Scientist: The surface this binder covers is mostly beta strands, on a DUF4440 domain-containing protein from Pseudomonadota. The binder is a 90-residue minibinder.

Target: MVHSYQQNKSDTISTIVEAVNVEALQDALALRRNVFIQGYLSQDFKAIETTLADNFRFVNGKAIHTRDSWHEILHNLWQSRDWQSQPLLPDRVRYHFFSLTECMITLYYKHEPTANVMQELWMQDDSVCYMRYGA

Starting design: MEGELDLEFYDRVQELAEELLEENPVETLEDAEKVINELVKRIKEEFPELKNLEIYANAFAKNYIEAGRDLLIPFFPFVSLEYQESKEKQ

A model of the two together, with the target as the first chain:
Amino acid sequence: MVHSYQQNKSDTISTIVEAVNVEALQDALALRRNVFIQGYLSQDFKAIETTLADNFRFVNGKAIHTRDSWHEILHNLWQSRDWQSQPLLPDRVRYHFFSLTECMITLYYKHEPTANVMQELWMQDDSVCYMRYGA
Amino acid sequence: MEGELDLEFYDRVQELAEELLEENPVETLEDAEKVINELVKRIKEEFPELKNLEIYANAFAKNYIEAGRDLLIPFFPFVSLEYQESKEKQ
């Protein structure tokens, strides 16, 4: 049994959009996204930080934030009078798998006065997913 | 630490996309894929340092068909980030 799991199908890359490959990446991604979301709701940046890539960037309007400057933004938000520990539930979540290791997630919110779209780019390294970009 | 998006790049890519969509009405996924392939080609010609643009093409086509033109703008922040990361390596 030792080598049966190491035998690569000749077209693994060419089949990255097949349902089986997508399901495996989705399962790994959901695990890490849950850590991210629970960290955000619990105001626990150390937990959030474990889900961020080393070169993480976040875009807010025109501004680009690094891990540290985004942490400061979250800290201010968490201290805000308007903070709510309940996330706004998206109307739709869409996954765009670029490869076996890269997925963009788009969250659509339609019931607010301003329709908003939020995006996350996740990358898998050694079976663990990290957020590369947020917007 | 923090910076700003390169708005000249962002606005130019948006302008190219809008021009292509005006010239090439899109009703099907196949139509969208053709427009996106041409957009990628034009962006590479103007911004040869940008890498990984093809990765976004399929997602853009699918989102354009499902979500309409109004969601085109949200996908360009990531292309702009890739552009700025590519320039920083130089």

Colleague: All the structures and binding changes here are computational predictions, not measurements. Each mutant is compared with the working design, the best one so far.

Scientist: What does F78N do, in the binder's fourth helix?

Colleague: It gives a predicted loss, so F78 stays. The phenylalanine lies against the target's M104, Q119 to L121, and Y133 to A135. Small, polar asparagine probably cannot cover that broad patch, though the mutant's placement is too uncertain to describe its contacts.

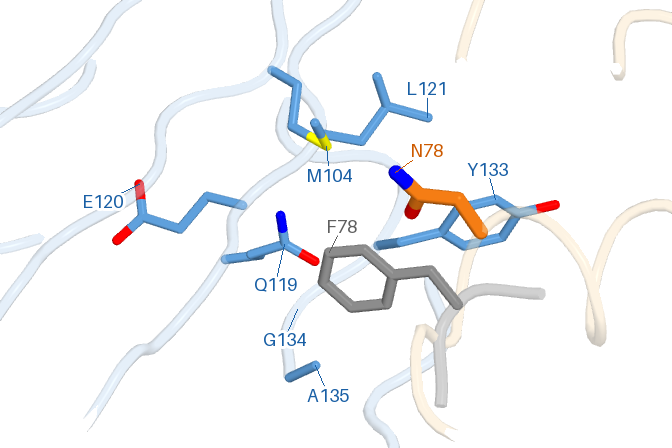
F78N is shown with the old side chain in gray, the new in orange, and target residues including M104, Q119 and Y133 in blue. Each close-up shows one of several predicted models, with close polar atoms joined by dashes; the text counts only contacts that most of the models share.

Scientist: And E66D, in the third helix?

Colleague: Predicted binding is about the same, and E66 remains. Glutamate forms a salt bridge with target R94, which the shorter aspartate hardly reaches. That bridge seems to contribute little.

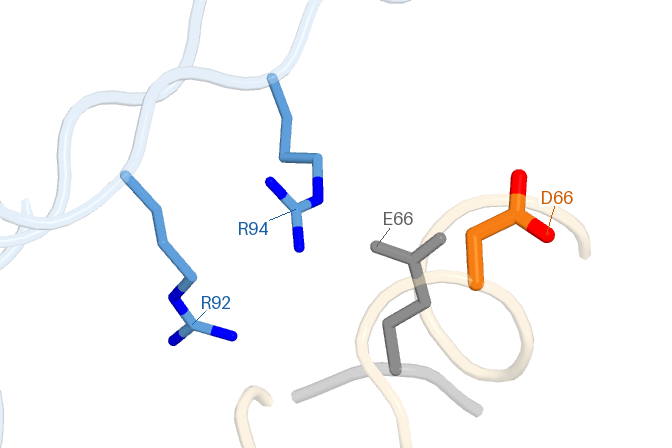
E66D is shown with target R92 and R94.

Scientist: What about L71G, in the fourth helix?

Colleague: That is a predicted gain, and it becomes the working design. Leucine rests against target Y108 and V117, while glycine only grazes V117. Binder Y56, F60 and E66 pick up contacts with target E102, Q119 and R92 respectively, although binder F78 loses some. Removing bulk may let the third helix settle differently.

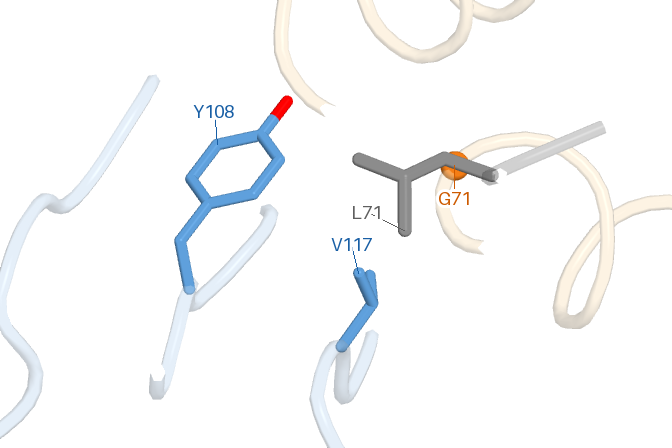
L71G is shown with target Y108 and V117.

Scientist: How does P77Q fare, further along that helix?

Colleague: It brings a predicted gain and is carried forward. Glutamine keeps proline's contact with target V59 and adds a hydrogen bond to the backbone of G61, in a target loop. Proline's side chain cannot make such a bond, which plausibly explains the difference.

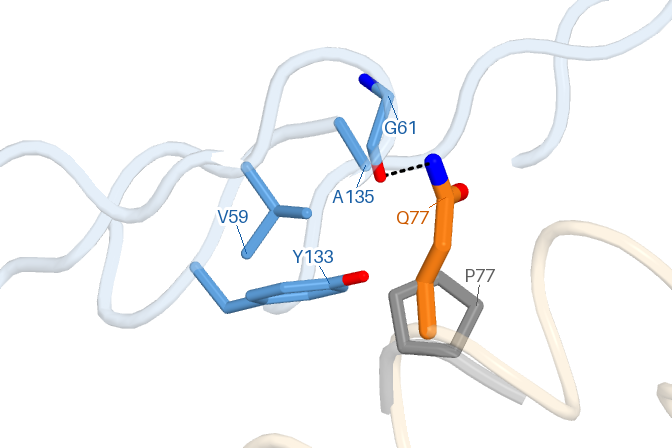
P77Q is shown with target V59, G61, Y133 and A135.

Scientist: What happens with L5A, in the loop after the binder's first strand?

Colleague: The predicted loss is large, so L5 stays. Alanine preserves the backbone hydrogen bond and contact with target K62 but no longer reaches target I64. Leucine's hydrophobic contact there appears to supply something backbone pairing alone cannot.

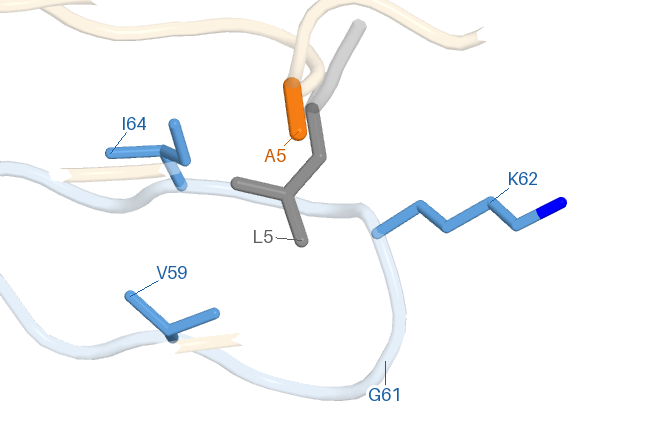
L5A is shown with target V59, G61, K62 and I64.

Scientist: And D70E, in the fourth helix?

Colleague: The prediction hardly moves, and D70 is retained. Both acids touch target N116, but only aspartate hydrogen-bonds to it, suggesting that bond is dispensable.

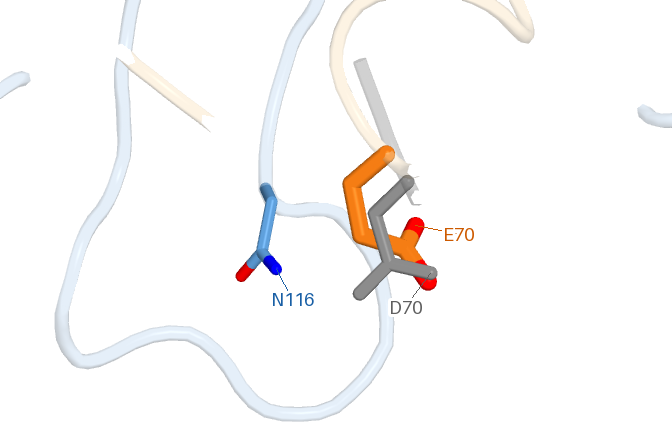
D70E is shown with target N116.

Scientist: What does F60M do in the third helix?

Colleague: It is predicted to be roughly neutral, so the working design keeps F60. The ring contacts target M104 and Q119, whereas methionine finds no lasting partner. Binder N63 and F78 gain contacts with that same Q119, which may compensate.

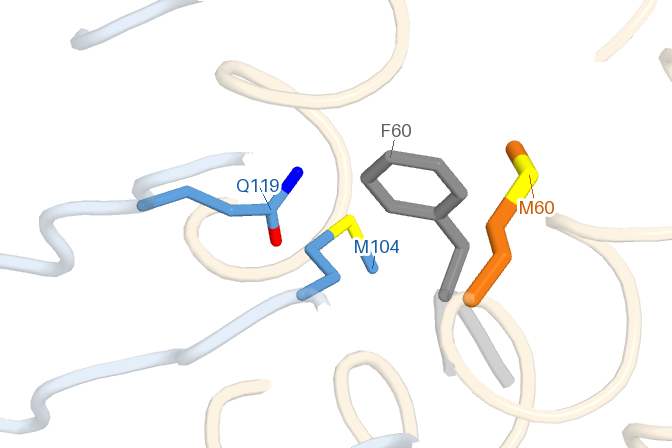
F60M is shown with target M104 and Q119.

Scientist: And next door, A59G?

Colleague: A predicted loss follows, and A59 stays. Alanine's methyl group sits against target H96 and F98. Glycine trades those contacts for a backbone hydrogen bond to target R94, and binder Y56 also leaves target F98. Weaker coverage of this aromatic patch is a likely cause, and glycine may also loosen the helix.

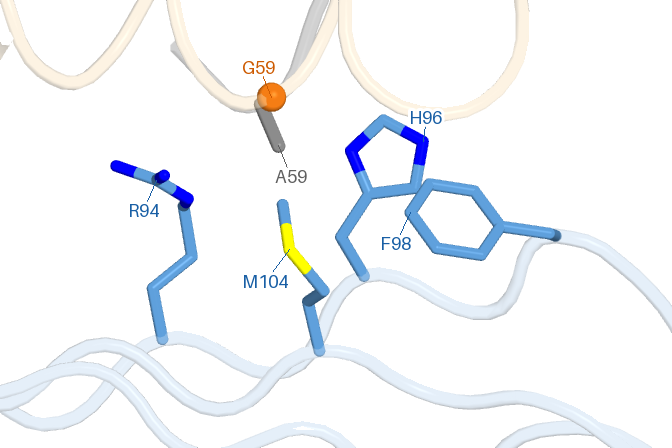
A59G is shown with target R94, H96, F98 and M104.

Scientist: How about I55R, in the same helix?

Colleague: This mutation joins the working design with a predicted gain. Isoleucine only brushes target F98 and E102, while arginine lies against both and forms a salt bridge with the glutamate. A long chain with a positive tip seems well suited to an aromatic ring beside an acid.

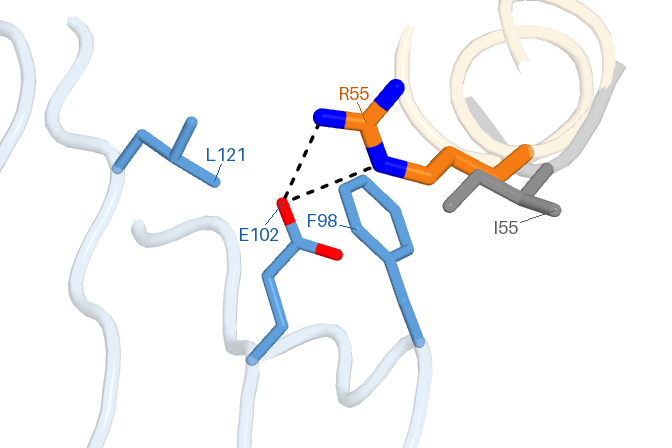
I55R is shown with target F98, E102 and L121.

Scientist: Back in the fourth helix, what about F78E?

Colleague: The result is a predicted loss, so phenylalanine remains. Glutamate hydrogen-bonds to target Q119 but gives up the ring's broad contact, including target M104 and Y133 to A135. Together with F78N, this suggests the site prefers a large nonpolar group.

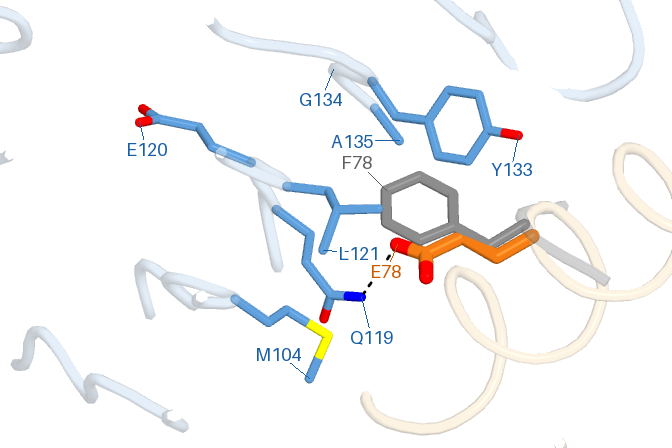
F78E is shown with target residues including M104, Q119 and Y133.

Scientist: What if the third helix carries a larger ring, with F60W?

Colleague: That mutant is set aside with a predicted loss. Tryptophan hydrogen-bonds to target Q119 but lacks phenylalanine's contact with target M104. Binder N63 loses its own bond to that glutamine, and binder R55 no longer lies along target F98 and E102. Since methionine is tolerated, excess bulk may be the problem.

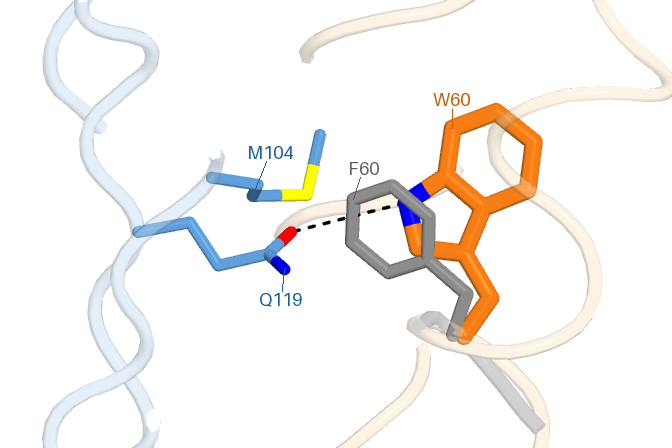
F60W is shown with target M104 and Q119.

Scientist: And M1E, at the binder's amino terminus?

Colleague: Predicted binding is essentially unchanged, and M1 stays. Methionine touches target A63 and H65, while glutamate just skims target T66. Those terminal contacts appear to matter little.

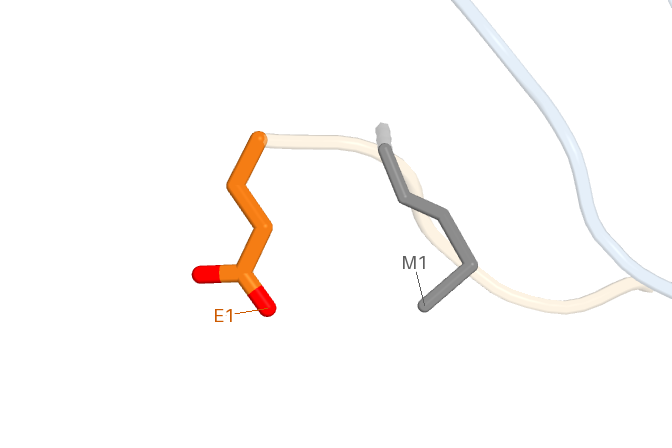
M1E is shown with the old binder laid onto the new pose and no target residue near enough to draw.

Scientist: What comes of E82L, in the fourth helix?

Colleague: It produces a predicted loss and is dropped. Glutamate leans against target Y133, but leucine makes no persistent contact. Binder L5 also loses target V59, and binder R55 loses some contact too, so the cost may be spread across the interface.

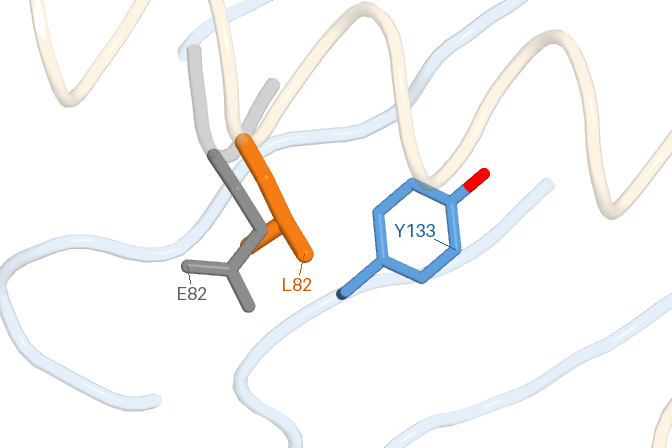
E82L is shown with target Y133.

Scientist: And G3L, in the binder's first strand?

Colleague: There is no clear predicted change, so G3 is kept. Both residues pair with target I64 through a backbone hydrogen bond. Leucine adds side-chain contact there, perhaps offset by contacts lost from binder M1 and E2.

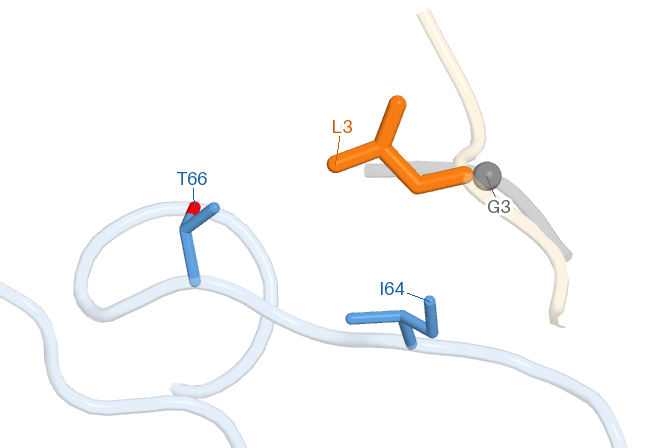
G3L is shown with target I64 and T66.

Scientist: How does N63L fare in the third helix?

Colleague: It shows a predicted loss, leaving N63 in place. Asparagine hydrogen-bonds to target T106, Y108 and Q119. Leucine is similar in size but only rests against the tyrosine, so the polar amide is probably what suits this spot.

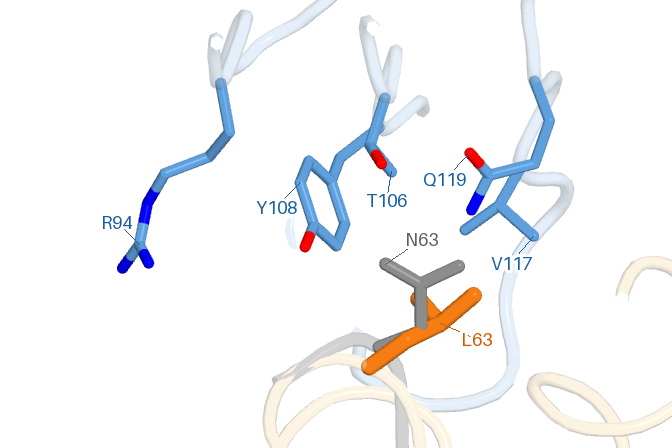
N63L is shown with target residues including T106, Y108 and Q119.

Scientist: What about L81E, in the fourth helix?

Colleague: A loss is predicted, and L81 stays. Leucine nestles among target R57, V59, I64 and Y133. Glutamate gains a salt bridge with target R132 but loses the isoleucine. The bridge apparently does not repay placing a charge on a largely nonpolar patch.

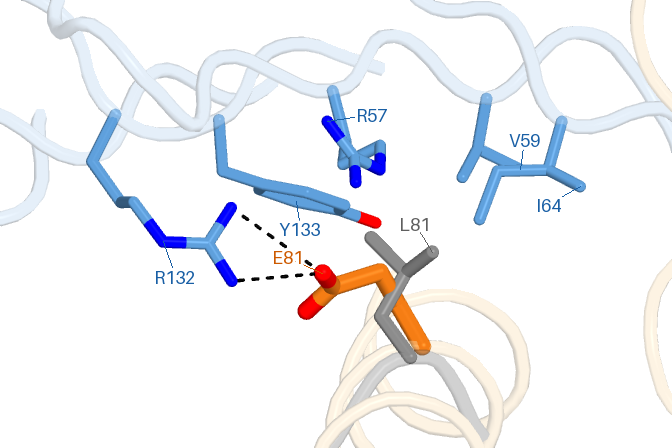
L81E is shown with target R57, V59, I64, R132 and Y133.

Scientist: And the opposite charge, L81R?

Colleague: That is also a predicted loss and is not kept. Arginine still touches target R57 and Y133, but loses target V59 and I64 and puts its positive charge near that of R57. Both charged mutants lose target I64 and disturb binder R55, so repulsion is unlikely to be the whole explanation.

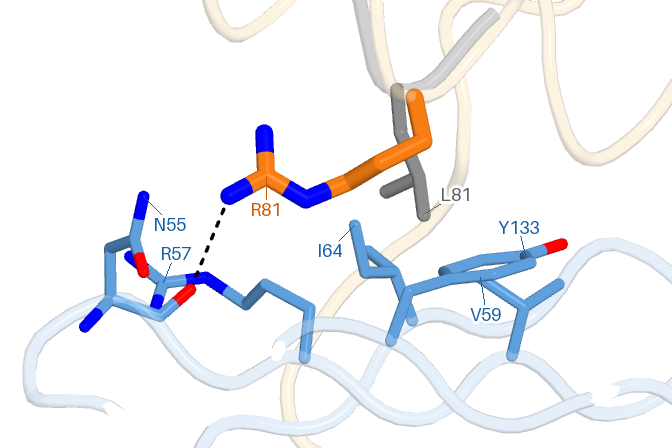
L81R is shown with target N55, R57, V59, I64 and Y133.

Scientist: Which design ranks best overall?

Colleague: The one carrying L71G, P77Q and I55R, with a large predicted gain over the start and a confidently modelled interface.

Final design: MEGELDLEFYDRVQELAEELLEENPVETLEDAEKVINELVKRIKEEFPELKNLERYANAFAKNYIEAGRDGLIPFFQFVSLEYQESKEKQ

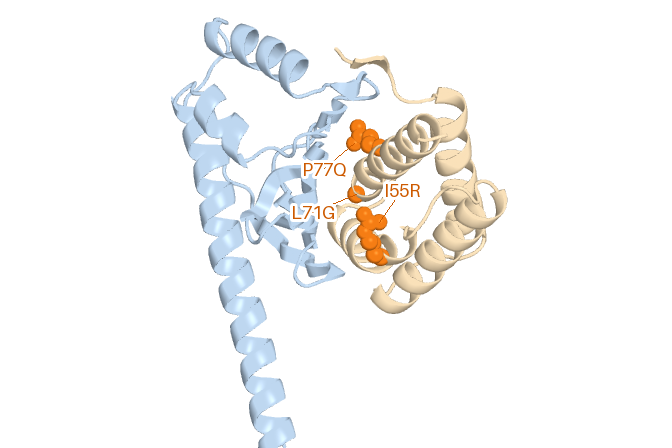
The whole final complex is shown with the target pale blue, the binder pale orange, and side chains that differ from the start as orange spheres.

Scientist: So what does this target want from a binder?

Colleague: The predictions favor nonpolar anchors on the binder: L5 and L81 against target V59 and I64, F78 across target M104 and Y133 to A135, and a small A59 beside target H96. Around them, they favor polar side chains with specific partners: binder N63 with target T106, Y108 and Q119, binder Q77 with the target's G61 backbone, and binder R55 with target E102. Glycine is preferred to leucine at binder position 71, and glutamate to leucine at 82.

The binder changes they disfavor are shortening L5 above all, putting polar or charged groups at 78 or charges at 81, removing the methyl at 59 or the amide at 63, and enlarging F60 to tryptophan.